User: A tyrosine catches my eye on this target, sitting in a helix right beside a loop that carries another tyrosine. The protein is a PadR family transcriptional regulator from Bacillota.
Target sequence: MENNLQKHIPLTETMFLVLFTMLEENYGYKVSQDVEEITNGRIILGPGTLYGAINNLNKKGWIKLVNKDNSGKKVYIATDIGRELVSLEIKRMRNLVLKGEKKVKKEEDYE
The starting binder is a 70-residue minibinder.
Starting sequence: MSPAARERRSQRSLELMEFIIDEMRDIERAPGGLSPRDRRLLRQGGRHLARLFARADPDTRRRVRAYLAQ

A model of the two together, with the target as the first chain:
């Protein structure tokens, strides 16, 4: 399973962040808010961009719709595959950070 | 474009516009009133919706209007 999923790595930043915010149940408005908070305001996902990301993740089977809201609100959660992809992407990024820190000699750069 | 492909494009456009409307409603329902961030998101959604609506066929426009009236 891990070897097959490696072909999807790296994830785009938007796809990673949206998928990450759905490791627990989440919905469009809150996902946008969470992404903005995680990125300290750098990424603000409008509804159209968010639709594209959610639709893509759903078609790939990385998230699934959870019918829990009687008001009609669509709630999503990462599938097992989606969770593994988040883990693989984190591992990839951690390895690059470790190598990058060894190459960069200025300690101020990581602050 | 084939009639089937045209029909699928119209359905996707309708779904996207309904999604935008739902998200704007969720922003408006958020507790604590509208923050400046919320207002920006509403403006972005509104502009996107208006552009999609302007390019939509008449049947799709009627369906979106009905959805907005809910």
């Amino acid at each position: 399973m891990e070897n097959n999923l490696q072909k999807h790595i790296p994830l785009t930043e938007t796809m990673f962040l949206v998928l990450f915010t759905m490791l627990e149940e989440n919905y469009g408005y809150k996902v946008s808010q969470d992404v903005e908070e995680i990125t300290n305001g750098r990424i603000i996902l409008g509804p159209g961009t968010l639709y594209g990301a959610i639709n893509n993740l759903n078609k790939k089977g990385w998230i699934k719709l959870v019918n829990k809201d009687n008001s009609g609100k669509k709630v999503y959660i990462a599938t097992d595959i989606g969770r593994e992809l988040v883990s693989l992407e984190i591992k990839r990024m951690r390895n690059l950070v470790l190598k990058g820190e060894k190459k960069v000699k200025k300690e101020e750069d990581y602050e | 474009m084939s009639p089937a492909a045209r029909e699928r494009r119209s359905q996707r456009s309708l779904e996207l516009m309904e999604f935008i409307i739902d998200e704007m409603r969720d922003i408006e329902r958020a507790p604590g009133g509208l923050s400046p961030r919320d207002r920006r998101l509403l403006r972005q959604g509104g502009r996107h919706l208006a552009r999609l609506f302007a390019r939509a066929d008449p049947d799709t426009r009627r369906r979106v209007r009905a959805y907005l009236a809910q």
The tyrosine I mean is the target's Tyr29, with Tyr27 in the loop. What surrounds them, and how far can I trust what we say about binding?

Advisor: The target site mixes greasy and polar surface. Pro47, Leu50, Tyr51 and Ile54 lie along one helix, with Ile44 and Leu45 in the loop before it. Glu36 offers a negative charge, while Lys59, Lys73 and Lys74 offer positive ones. All structures and rankings here are computed, not measured, so whether any design really binds is unknown. The starting design also has no reliably placed pose, so we can't read its contacts. It is our first template.

User: Start with p.Arg37Ala, in the binder's second helix. What happens?

Advisor: The mutation is predicted to be deleterious. It swaps a long, positively charged side chain for a small neutral one. Neither version has a dependable pose, so the contacts can't say why, and the template stays as it was.

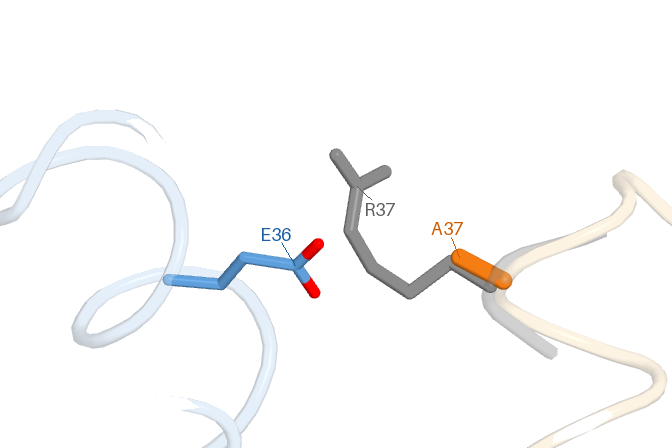
Close-up of p.Arg37Ala, with the old side chain in gray, the new one in orange and the target's Glu36 in blue. Dashes in these pictures mark polar contacts in a single prediction; the discussion ignores those that don't recur across predictions.

User: What about p.Ile20Pro + p.Glu23Asn + p.Ile27Val, all in the binder's first helix?

Advisor: This variant ranks lower than the template. Proline usually disrupts the middle of a helix, so p.Ile20Pro is a plausible culprit, but the three mutations come together and none can be singled out. The pose is still unreliable, and the template is kept.

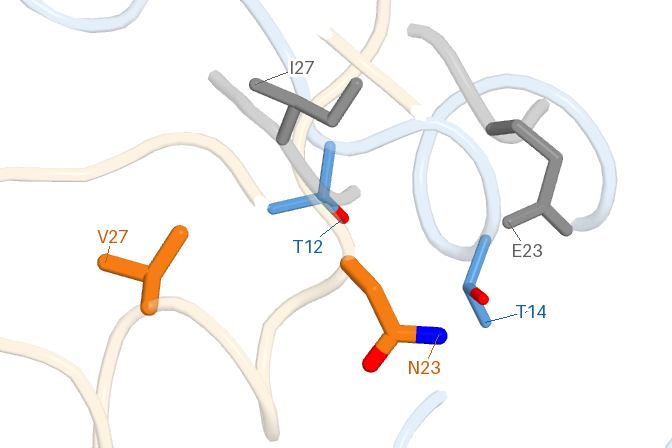
Close-up of p.Glu23Asn and p.Ile27Val, with the target's Thr12 and Thr14.

User: Next is p.Phe19Leu + p.Leu41Val, one mutation in each of those helices.

Advisor: Predicted affinity is lower. Both mutations trim a hydrophobic side chain, and Phe19 also loses its aromatic ring. Less greasy surface may be the cost, though without a trustworthy pose we can't tell whether it is paid at the interface or inside the binder. The template doesn't change.

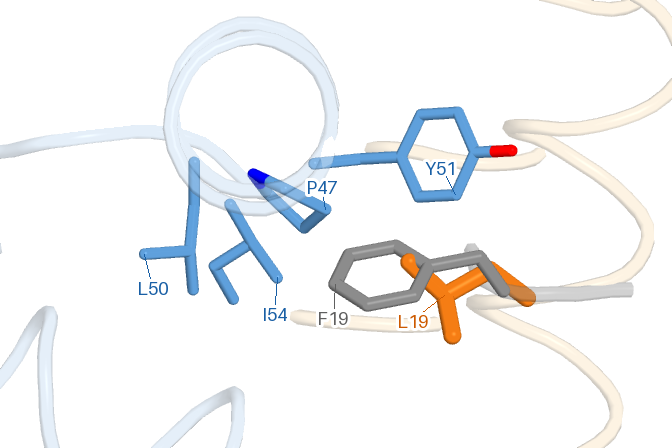
Close-up of p.Phe19Leu, with the target's Pro47, Leu50, Tyr51 and Ile54.

User: And p.Glu15Asp + p.Ile20Met + p.Arg37Asn? The first two are in helix 1, the third in helix 2.

Advisor: It is predicted to be neutral, so the template carries on. Glu15Asp keeps its charge and Ile20Met stays hydrophobic, while Arg37Asn gives up a positive charge. No usable contacts explain the tie, and one mutation could be masking another.

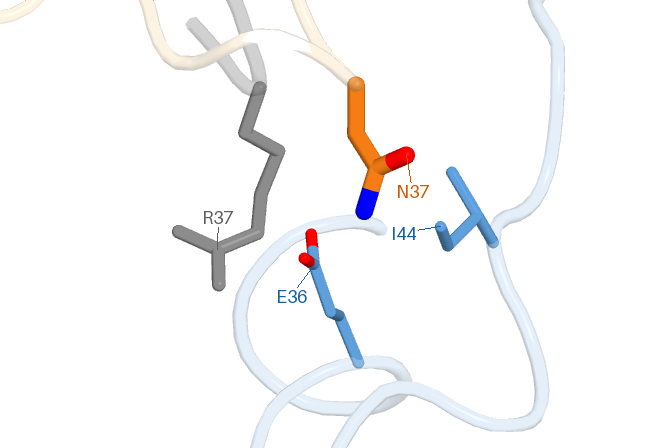
Close-up of p.Arg37Asn, with the target's Glu36 and Ile44.

User: Now p.Arg37Lys on its own.

Advisor: It comes out level with the template, which remains in place. Lysine keeps the positive charge and much of the length, which may be why it is tolerated where alanine alone is not. That is an inference from chemistry, since the pose still shows no contacts we can rely on.

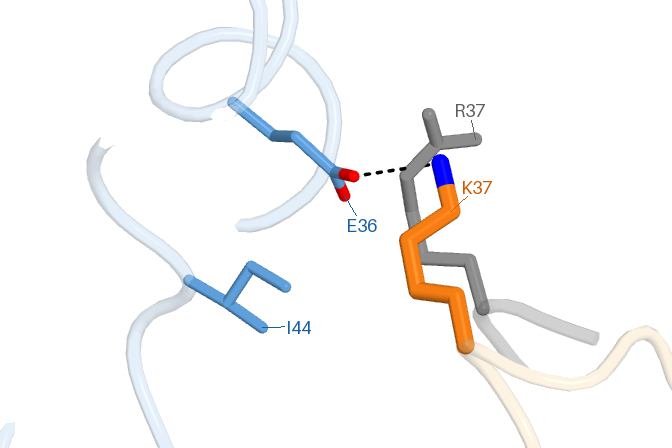
Close-up of p.Arg37Lys, with the target's Glu36 and Ile44.

User: How does p.Leu16Met + p.Arg40Ser do, with Leu16 in helix 1 and Arg40 in helix 2?

Advisor: There is no real difference by the score, and the template stands. Leu16Met exchanges one hydrophobic side chain for another of similar size. Arg40Ser is more drastic, removing both charge and length, yet the pair is predicted to be neutral. The contacts are too uncertain to explain it.

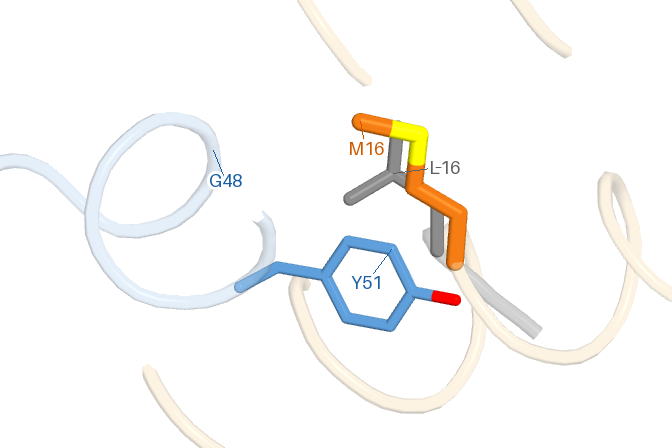
Close-up of p.Leu16Met, with the target's Gly48 and Tyr51.

User: Then p.Phe19His + p.His48Asn, again one in each helix.

Advisor: This one is neutral in the prediction too, and it isn't carried forward. Histidine keeps an aromatic ring at position 19 but is more polar than phenylalanine. Position 48 changes at the same time, so we can't say that histidine alone is tolerated, and no dependable contacts help.

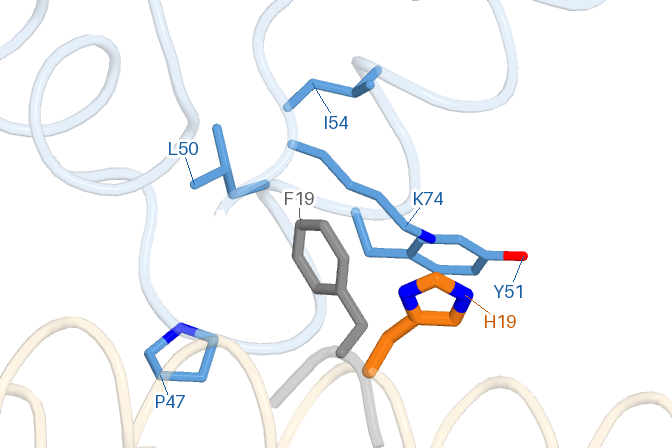
Close-up of p.Phe19His, with the target's Pro47, Leu50, Tyr51, Ile54 and Lys74.

User: What about p.Phe19Tyr + p.Arg37Tyr + p.Leu41Asn?

Advisor: The variant is inferior by the score. Tyrosine at 19 adds a hydroxyl to the ring, tyrosine at 37 removes a positive charge, and asparagine at 41 puts a polar group where a greasy one was. Any of these could hurt. With no reliable pose, the blame can't be divided, and the template is retained.

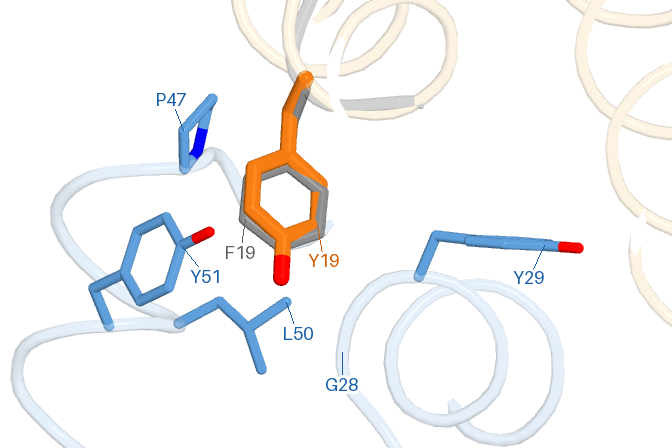
Close-up of p.Phe19Tyr, with the target's Gly28, Tyr29, Pro47, Leu50 and Tyr51.

User: Here is a small one: p.Gly46Ala, in helix 2.

Advisor: It comes out ahead in the prediction and becomes the new template. Ala46 makes no lasting contact with the target, so the gain probably isn't a direct one. Alanine favors helix more than glycine does, and a firmer helix 2 is a reasonable inference. The pose can now be read at several binder positions.

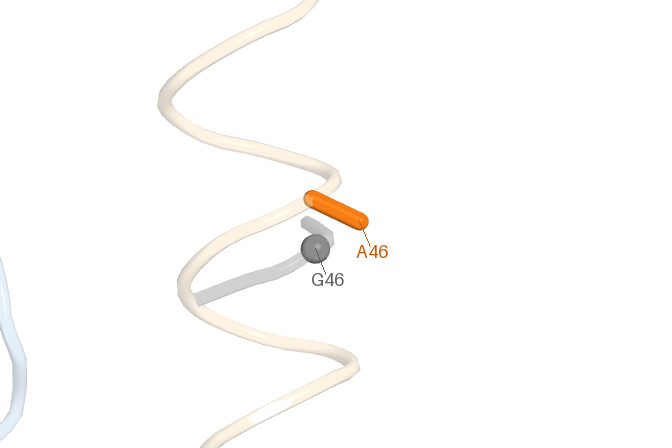
Close-up of p.Gly46Ala, with no target residue near enough to be drawn.

User: On that template, try p.Arg12Trp + p.Phe19Trp in helix 1.

Advisor: The pair is predicted to be deleterious. In the template, the binder's Phe19 rests against the target's Pro47, Leu50, Tyr51 and Ile54, a mostly hydrophobic patch. Arg12 sits near the target's Lys59, where two positive charges should repel, so removing it might have seemed harmless. Neither tryptophan is confidently placed. The larger ring at 19 may fit poorly, but the two mutations aren't separated. The template holds.

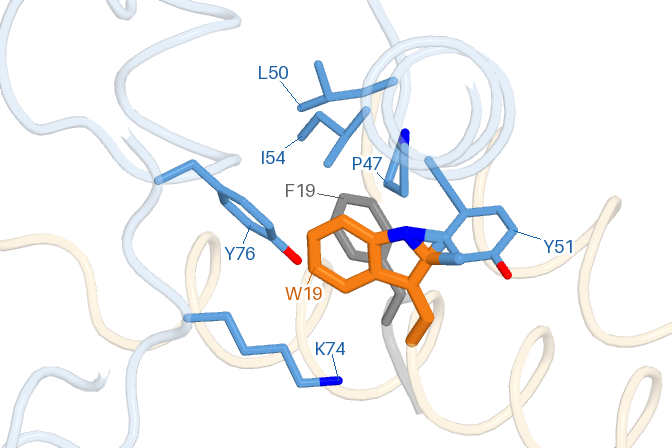
Close-up of p.Phe19Trp, with the target's Pro47, Leu50, Tyr51, Ile54, Lys74 and Tyr76.

User: And p.Arg37Ser alone?

Advisor: Predicted affinity drops, so the template is unchanged. Arg37 of the binder lies against the target's Glu36 and forms a salt bridge with it. Serine is short and uncharged, so it can't replace that bridge, which probably accounts for the loss. The variant's own contacts are not clear enough to confirm it.

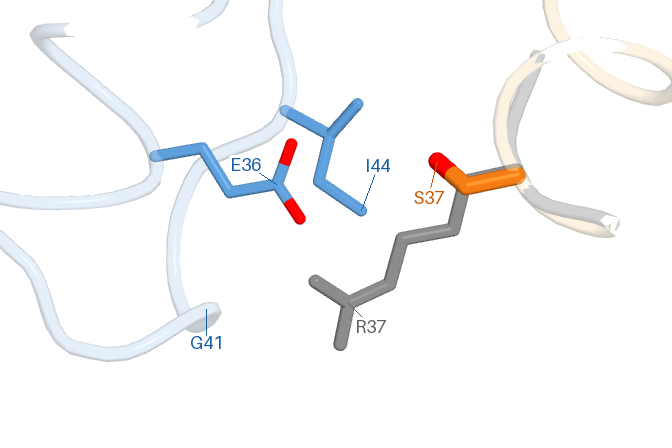
Close-up of p.Arg37Ser, with the target's Glu36, Gly41 and Ile44.

User: Now p.Phe19Trp + p.Arg40Lys.

Advisor: This variant ranks lower. Phe19 again starts out against Pro47, Leu50, Tyr51 and Ile54, while Arg40 only grazes the target's Ile44. Arg40Lys keeps the positive charge at a marginal contact, so suspicion falls on the bulkier tryptophan. That remains an inference, because both replacements lack a settled position. We keep the template.

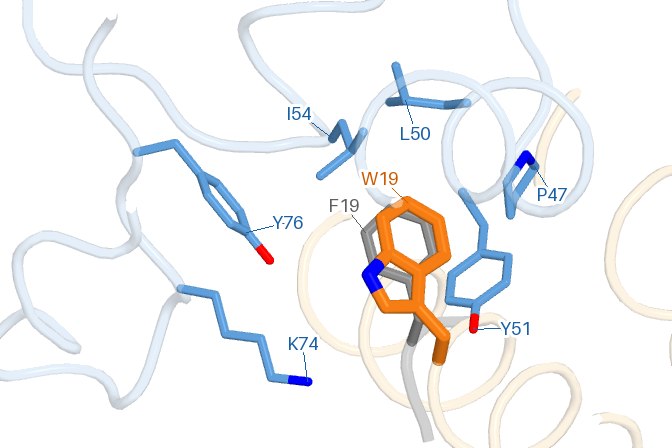
Close-up of p.Phe19Trp, with the target's Pro47, Leu50, Tyr51, Ile54, Lys74 and Tyr76.

User: What does p.Leu16Lys + p.Glu23Phe do? Both are in helix 1.

Advisor: It is predicted to be strongly beneficial, far ahead of the template, and it takes over that role. Glu23 touches the target's Gly28 and Pro47, and its side chain hydrogen-bonds to the backbone of Tyr29. Phe23 gives up that bond but covers Gly28, Tyr29, Ser32, Pro47 and Leu50. Lys16 stays against Tyr51, as Leu16 did. Elsewhere, the binder's Phe19 now reaches Gly28 and Asp26 reaches Tyr27. The broader aromatic contact at 23 is the likeliest reason, although the two mutations aren't tested apart.

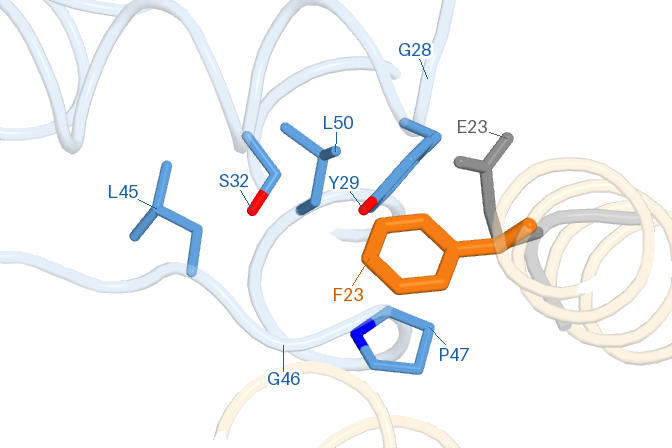
Close-up of p.Glu23Phe, with the target's Gly28, Tyr29, Ser32, Leu45, Gly46, Pro47 and Leu50.

User: Next, p.Glu15Tyr + p.Asp26Glu + p.Ile27Phe, all in helix 1.

Advisor: The result is far behind the template, a large predicted loss, and the template survives. Asp26 lies against the target's Tyr27, Tyr29 and Lys73, with a salt bridge to Lys73. Glu26 keeps the two tyrosines but loses the lysine altogether. Position 15 still only brushes Tyr51, and position 27 still leans on Tyr29. The binder's Asp38 also loses its hydrogen bond to Tyr29. Glutamate has the same charge but is longer, so the lost salt bridge may reflect a poorer fit. The three mutations share the blame.

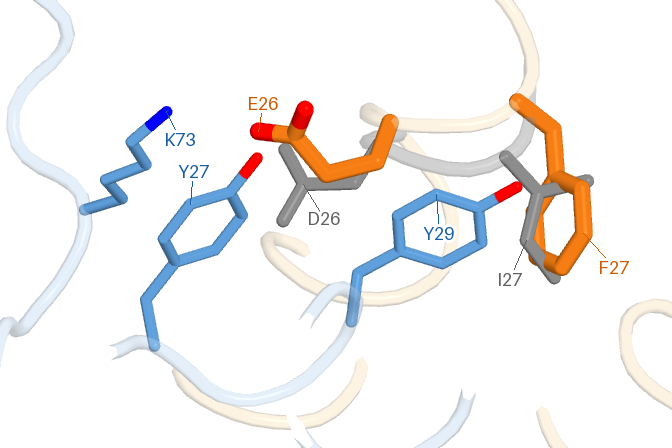
Close-up of p.Asp26Glu and p.Ile27Phe, with the target's Tyr27, Tyr29 and Lys73.

User: How about p.Glu28Leu + p.Ala30Gln + p.His48Leu? Those sit at the end of helix 1, in the loop after it, and in helix 2.

Advisor: Superior by the score, so this is the new template. The clearest change is at 30: Ala30 hardly meets the target's Tyr29, whereas Gln30 lies against it and hydrogen-bonds to Gln33. Position 28 has no lasting contact before or after, and position 48 just grazes Gly48 both times. The binder's Ile20 loses its contact with Pro47. A polar side chain long enough to reach Gln33 probably helps, but nothing isolates it from the other two mutations.

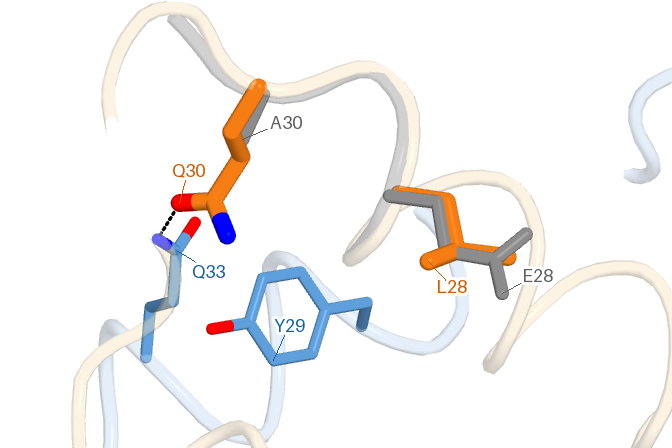
Close-up of p.Ala30Gln and p.Glu28Leu, with the target's Tyr29 and Gln33.

User: And p.Phe19Val + p.Asp26Ala + p.Gln44Val, the last one in helix 2?

Advisor: It is predicted to be deleterious, and the template remains. Phe19 covers the target's Gly28, Pro47, Leu50, Tyr51 and Ile54; Val19 keeps only Tyr51. Ala26 loses Tyr27 and the salt bridge to Lys73, holding on to Tyr29 alone. Position 44 is marginal in both versions. Ile20 regains Pro47, but Gln30 loses its hydrogen bond to Gln33 and Arg37 its contact with Ile44. Lost hydrophobic area and lost charge pairing both fit the drop, and their shares are unknown.

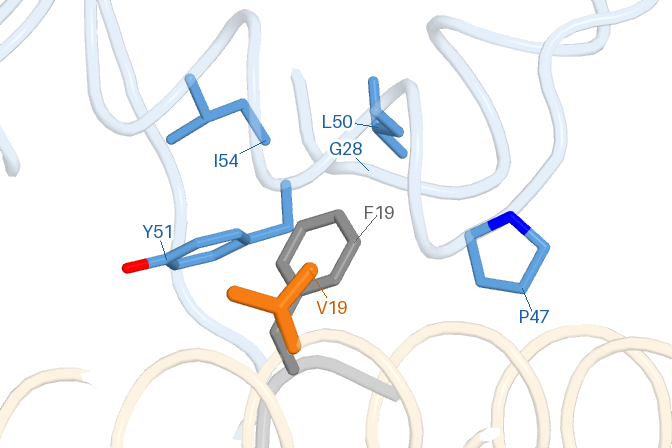
Close-up of p.Phe19Val, with the target's Gly28, Pro47, Leu50, Tyr51 and Ile54.

User: So which design finishes on top, and what does this target want from a binder?

Advisor: The best is the last template, which combines p.Leu16Lys + p.Glu23Phe + p.Glu28Leu + p.Ala30Gln + p.Gly46Ala + p.His48Leu. It ranks far above the start, with a confidently predicted interface.
Final sequence: MSPAARERRSQRSLEKMEFIIDFMRDILRQPGGLSPRDRRLLRQGARLLARLFARADPDTRRRVRAYLAQ

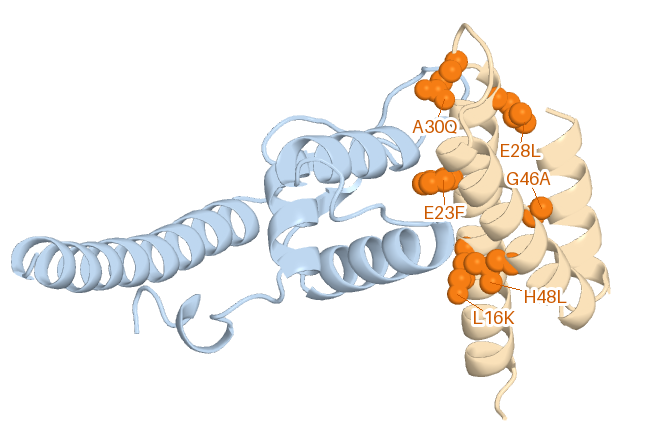
The whole final complex, with the target in pale blue, the binder in pale orange and the side chains that differ from the start as orange spheres.

The predictions favor aromatic side chains at binder positions 19 and 23, covering the target's hydrophobic patch around Pro47 and Leu50. At 19, phenylalanine is never beaten: leucine, valine, tyrosine and tryptophan all appear in lower-ranked variants, and histidine in a neutral one, always alongside other mutations. Position 27 suits a hydrophobic side chain against Tyr29, and Leu41 offers another against Ile44.

Charge should match its partner. Position 37 favors arginine, which pairs with Glu36 and hydrogen-bonds to Tyr29. Lysine alone is neutral, alanine and serine alone rank lower, and asparagine is neutral only in company. Position 26 favors aspartate facing Lys73; glutamate and alanine both appear in losing combinations. Asp38 adds a hydrogen bond to Tyr29.

At the edges, a long side chain at 16 can lie against Tyr51, and a polar one at 30 can reach Gln33. Away from the contacts, alanine at 46 is favored over glycine, the one gain here that a single mutation isolates. What to avoid, on these predictions, is shrinking Phe19, removing the charges at 26 or 37, or putting proline within helix 1, though that last warning rests on one combined variant.